# Nanobody substitutions at the interface with an Actinomadura monooxygenase

The target was the antibiotic biosynthesis monooxygenase from Actinomadura.

Target sequence: MQKINIVRYQARPERADENQRLIEDVMAELGRDDPGGVRYAAFRLDGDTFLHIVVSEDGRDVLPSVPAFQEFQRELGDRLVPGTLSRTPAAQVGAYGFAAAEAAATAG

Starting nanobody, numbered sequentially along the chain: EVKLVESGGGLVQPGGSLRLSCAASGGIYGFLGTGWYRQTPGKQRDLVADITIRGVTYYGDSVKGRFTISRDNTKNTVYLQMNSLKPEDTAVYYCAREQLDSPGEAFGPNAYWGQGTQVTVSS

All structures and changes in binding described here were computed, and none was measured.

## CDR3 and the hydrophobic face of the target

The first mutant carried F107→R in CDR3. The phenylalanine had rested against target V7, H52, F69 and F72, with a backbone hydrogen bond to target R87. Predicted affinity fell sharply, and the starting design remained the incumbent. No reliable pose emerged, probably because a charged side chain was poorly suited to this largely nonpolar pocket.

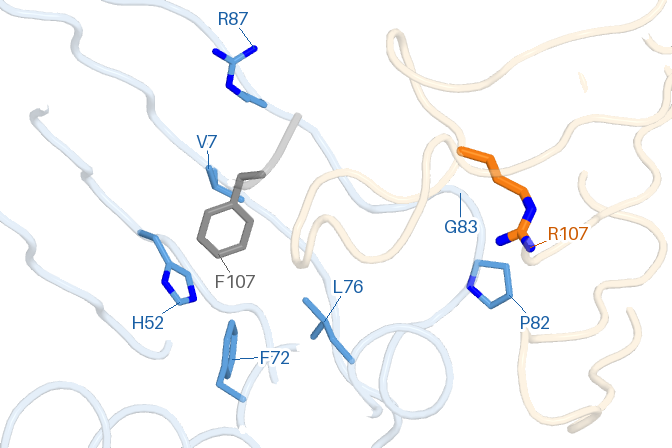
F107→R overlaid on the incumbent's pose, with the old side chain gray, the new one orange and target residues, including V7, H52 and F72, blue. Each close-up shows one of several predicted models, with close polar atoms joined by dashes; a bond that most other predictions lack is treated as absent in the text.

F107→E replaced the same pocket-filling ring with an acid. This mutant was far inferior by the score and could not be placed with confidence. Since both charges fared badly, the likely cause was lost aromatic packing together with the cost of burying a charge of either sign.

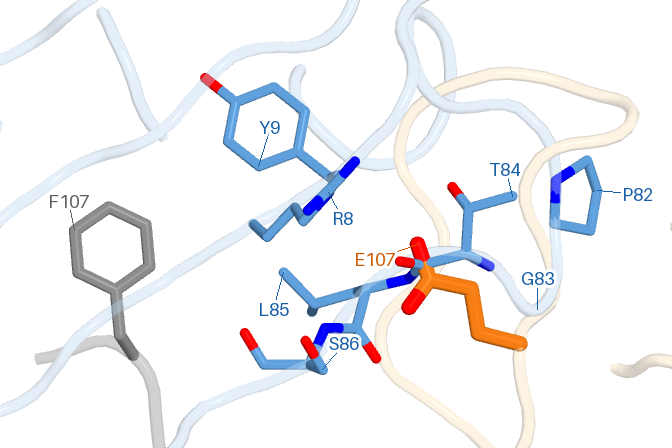
F107→E overlaid on the incumbent's pose, near target R8, Y9 and P82 to S86.

L100→S shortened a CDR3 leucine that had touched Q73 and L76 on a target helix. It was predicted to weaken binding greatly. The binding mode was uncertain, but a small, polar serine presumably could not supply the leucine's nonpolar bulk.

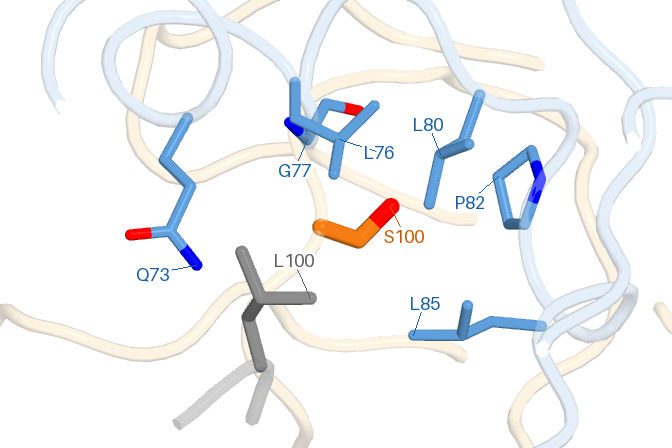
L100→S superimposed on the incumbent's pose, with target Q73, L76 and L80.

## Polar contacts of CDR2 and CDR3

R54→K, E98→S and G108→Q were introduced together. In CDR2, R54 had lain against target E75 and D78, forming a salt bridge with D78 and a hydrogen bond to the backbone of target R74, whose like charge was close by. In CDR3, E98 had hydrogen-bonded to the backbone of target G83, and G108 had grazed target R87. Predicted affinity fell steeply, and no dependable complex was obtained. Disrupted hydrogen bonding was a plausible cause, although no single substitution could be blamed.

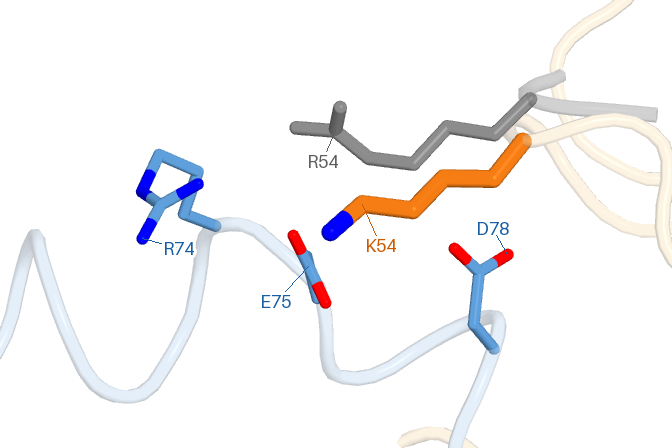
R54→K overlaid on the incumbent's pose, beside target R74, E75 and D78.

E98→D kept the charge of the residue that bonded to target G83 but removed a methylene group. The mutant was inferior by the score, and its pose was unresolved. Charge alone appeared insufficient, suggesting that the reach of glutamate mattered.

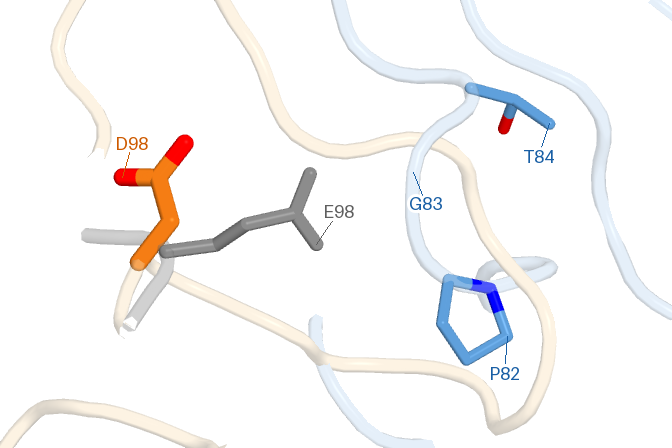
E98→D superimposed on the incumbent's pose, with target P82, G83 and T84.

Another mutant combined E98→K, D101→T and E105→W. Besides the E98 bond to target G83, these positions had provided a marginal contact from D101 to target Q73 and a salt bridge from E105 to target R87. Binding was predicted to weaken greatly, with no trustworthy pose. Removing these acids may have cost both the hydrogen bond and the salt bridge, but their effects were not separable.

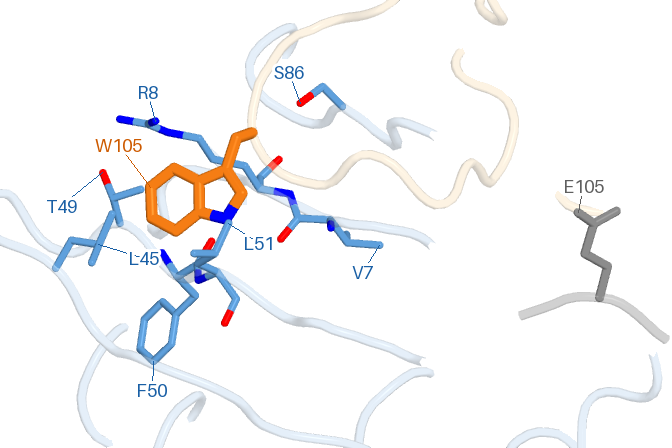
E105→W overlaid on the incumbent's pose, near target V7, R8, F50 and S86.

## CDR1 and the margins of the interface

L32→F enlarged a CDR1 residue that had sat against target G77. Predicted affinity fell, so the starting design was still the incumbent. The new contacts could not be assigned reliably. Glycine lets a partner approach the helix backbone closely, and a rigid ring may have fitted there less well than leucine.

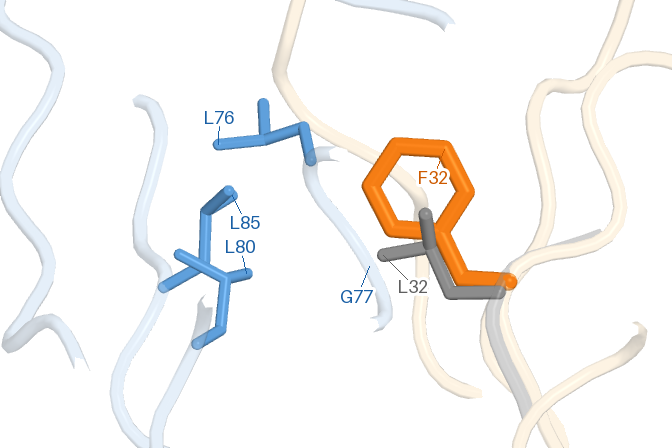
L32→F with target L76, G77, L80 and L85.

I53→L in CDR2 was combined with D101→N and G104→D in CDR3. I53 had made no persistent target contact, D101 had brushed target Q73, and G104 had lightly touched target D61 and P64. The mutant was superior by the score and became the incumbent. L53 still lacked a steady contact, while N101 only grazed target R87 and D104 target D61. Elsewhere, binder R54 gained a salt bridge with target E75 and lost its hydrogen bond to target R74. These shifts did not clearly explain the gain, which belonged to the substitutions as a group.

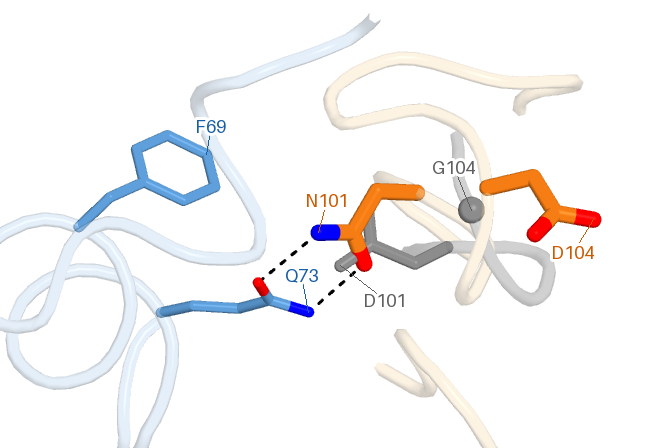
G104→D and D101→N with target F69 and Q73.

## CDR3 and the target strand at R87

N110→V altered a CDR3 residue with no lasting target contact. Predicted affinity fell far below the incumbent's, and the complex was poorly defined. Contacts offered no explanation, though the asparagine may have supported a loop shape that the β-branched valine disfavored.

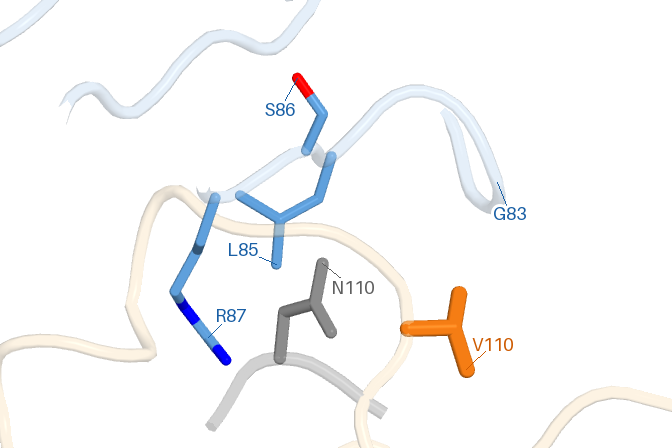
N110→V superimposed on the incumbent's pose, near target G83, L85, S86 and R87.

G108→D added an acidic side chain where glycine had only skimmed target R87. It was predicted to strengthen binding greatly and was carried forward. D108 lay against that arginine and formed a salt bridge with it. Binder A106 gained a backbone hydrogen bond to target R87, binder P109 met target S86, and binder R54 recovered its bond to target R74. A salt bridge from binder E105 to target K3 was lost, as was contact between binder A106 and target P64. The new charge pair probably helped secure CDR3 along the target strand.

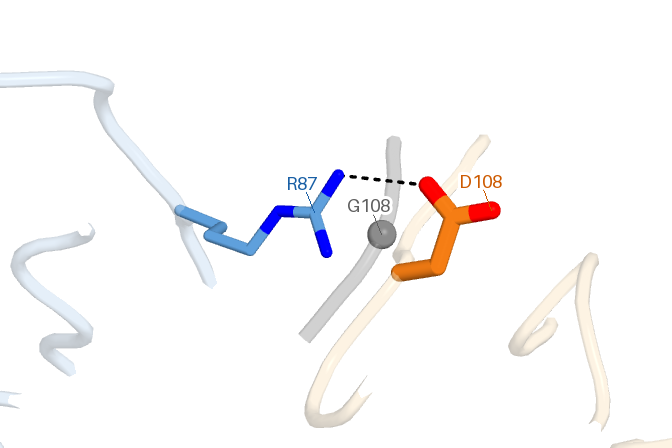
G108→D beside target R87.

## Positions across the CDR loops

L32→D, D104→I and D108→E were made together. In the incumbent, L32 had contacted target L76, G77 and L80, D104 had grazed target D61 and P64, and D108 had paired with target R87. The combination was inferior by the score and was not retained. D32 made no steady contact, I104 remained marginal, and E108 touched target R87 without a salt bridge, although binder L100 gained packing against target L76, L80 and L85. Lost nonpolar contact at position 32 or an overlong acid at 108 could each have contributed.

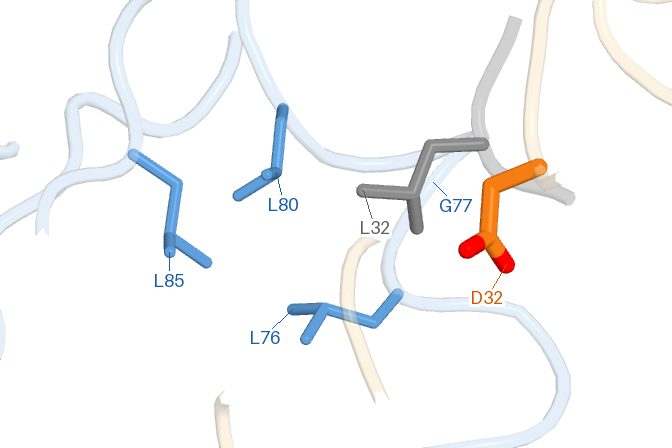
L32→D with target L76, G77, L80 and L85.

S102→G removed a CDR3 side chain that had no consistent contact with the target. A large fall in predicted affinity followed, and no pose was convincing. Direct contacts did not account for this; glycine may have made the loop too flexible.

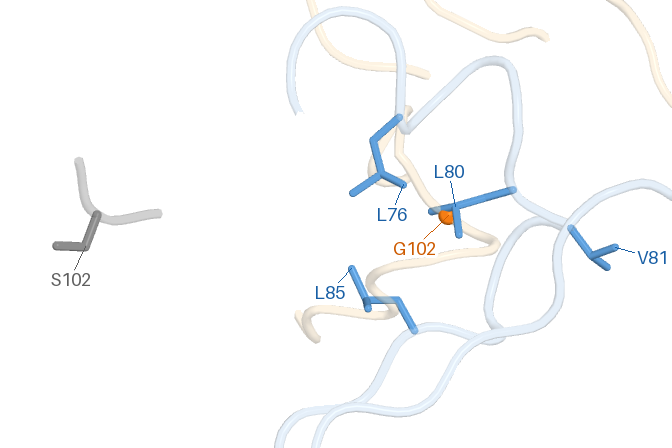
S102→G overlaid on the incumbent's pose, near target L76, L80, V81 and L85.

V56→E changed a CDR2 valine that had rested on target D78. By the score, the mutant was far inferior. Its placement was uncertain, but repulsion between the new carboxylate and that aspartate was a likely reason, particularly as binder T52 and R54 also engaged it.

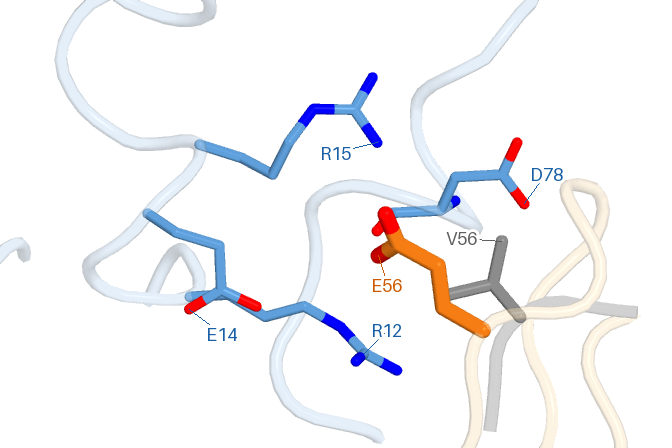
V56→E superimposed on the incumbent's pose, with target R12, E14, R15 and D78.

F31→V reduced the size of a CDR1 residue that had made no stable target contact. Predicted affinity rose, and the mutant became the incumbent. V31 likewise had no steady partner on the target. Binder F107 gained a backbone hydrogen bond to target Q73, while binder L32 lost contact with target L80. The benefit was presumably indirect, perhaps arising from how the loops settled against each other.

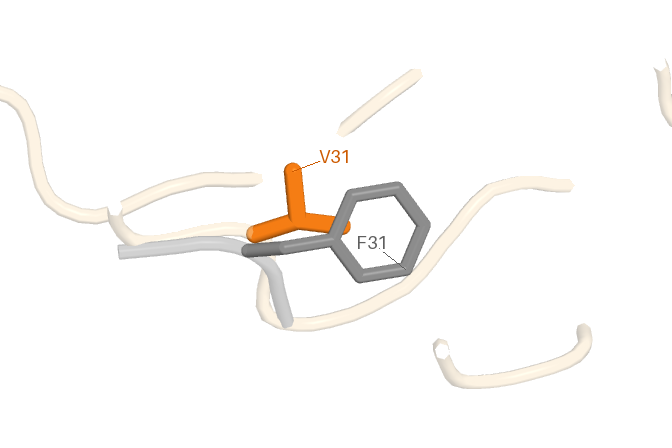
F31→V, with no target residue near enough to be drawn.

## CDR3 between target D61 and R87

E105→Y exchanged an acid that had formed a salt bridge with target R87 for a neutral aromatic residue. The substitution was predicted to weaken binding severely and gave no reliable pose. Loss of the charge pair was the simplest interpretation, consistent with the earlier mutant that included E105→W, although added bulk may also have mattered.

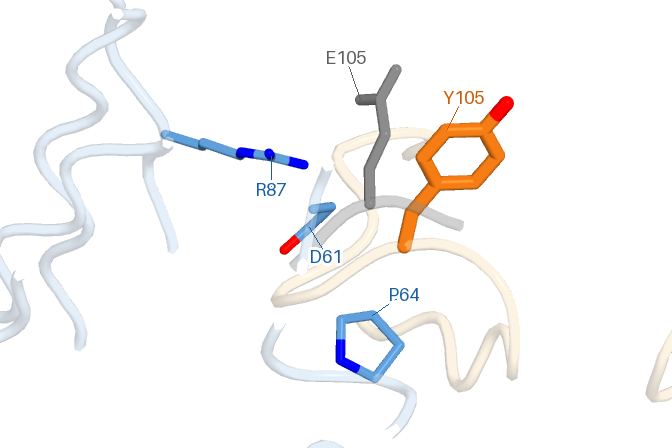
E105→Y with target D61, P64 and R87.

A106→Q lengthened a residue that had nestled against target L63 and F69, with backbone hydrogen bonds to target D61 and R87. Predicted affinity fell sharply, leaving the incumbent unchanged. The mutant could not be positioned with confidence. Glutamine was probably too large and polar for the space and may have displaced the backbone from its partners.

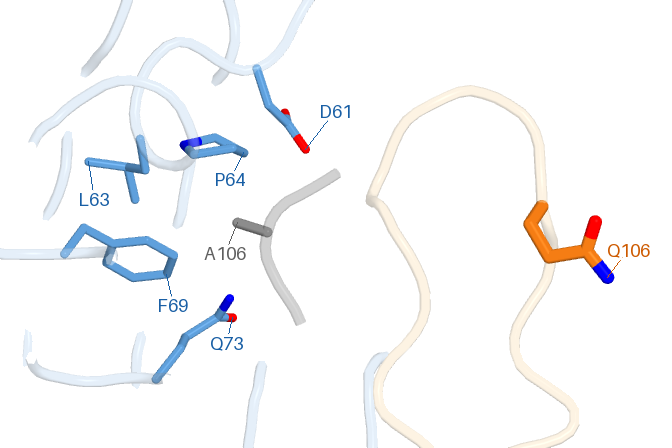
A106→Q overlaid on the incumbent's pose, among target D61, L63, P64 and F69.

## The interface as a whole

The best design in the series carried F31→V, I53→L, D101→N, G104→D and G108→D. It was far superior to the starting nanobody by the score, and its interface was modelled with confidence.

Final sequence: EVKLVESGGGLVQPGGSLRLSCAASGGIYGVLGTGWYRQTPGKQRDLVADITLRGVTYYGDSVKGRFTISRDNTKNTVYLQMNSLKPEDTAVYYCAREQLNSPDEAFDPNAYWGQGTQVTVSS

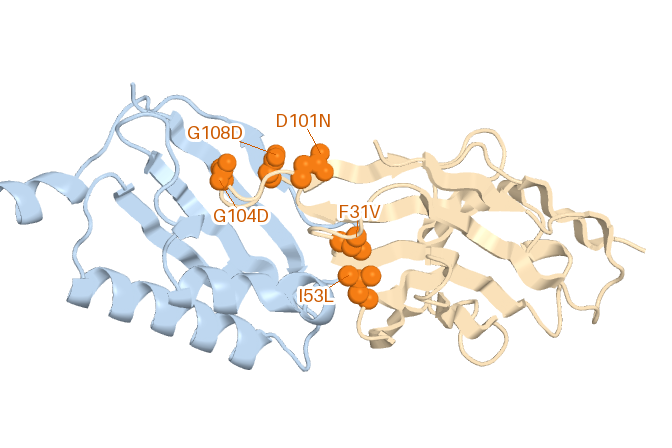
The whole final complex, with the target pale blue, the binder pale orange and side chains that differ from the start as orange spheres.

The predictions favored a binder anchored through CDR3, with phenylalanine at 107 in the pocket lined by target V7, H52, F69, F72 and L76, and a small alanine at 106 against target L63 and F69. Target R87 was best met by acids, glutamate at 105 and aspartate at 108, with binder P109 lying along target L85 to R87. At binder position 98, glutamate reached the backbone of target G83 and was preferred to the shorter aspartate.

Outside CDR3, the favored design kept leucine at 32 against target L76 and G77, and surrounded target D78 with the hydrogen-bonding T52, the positive R54 and the neutral V56. Binder L47, D50, T57 and Y58 covered target R12, V81 and P82, but were not varied.

The predictions disfavored a charge at binder position 107, a larger polar residue at 106, an aromatic residue at 32 or 105, and an acid at 56. They also favored keeping binder L100, S102 and N110, and valine over phenylalanine at 31. None of these was among the main contacts of the final model, so a lack of direct contact did not make a loop position free to change.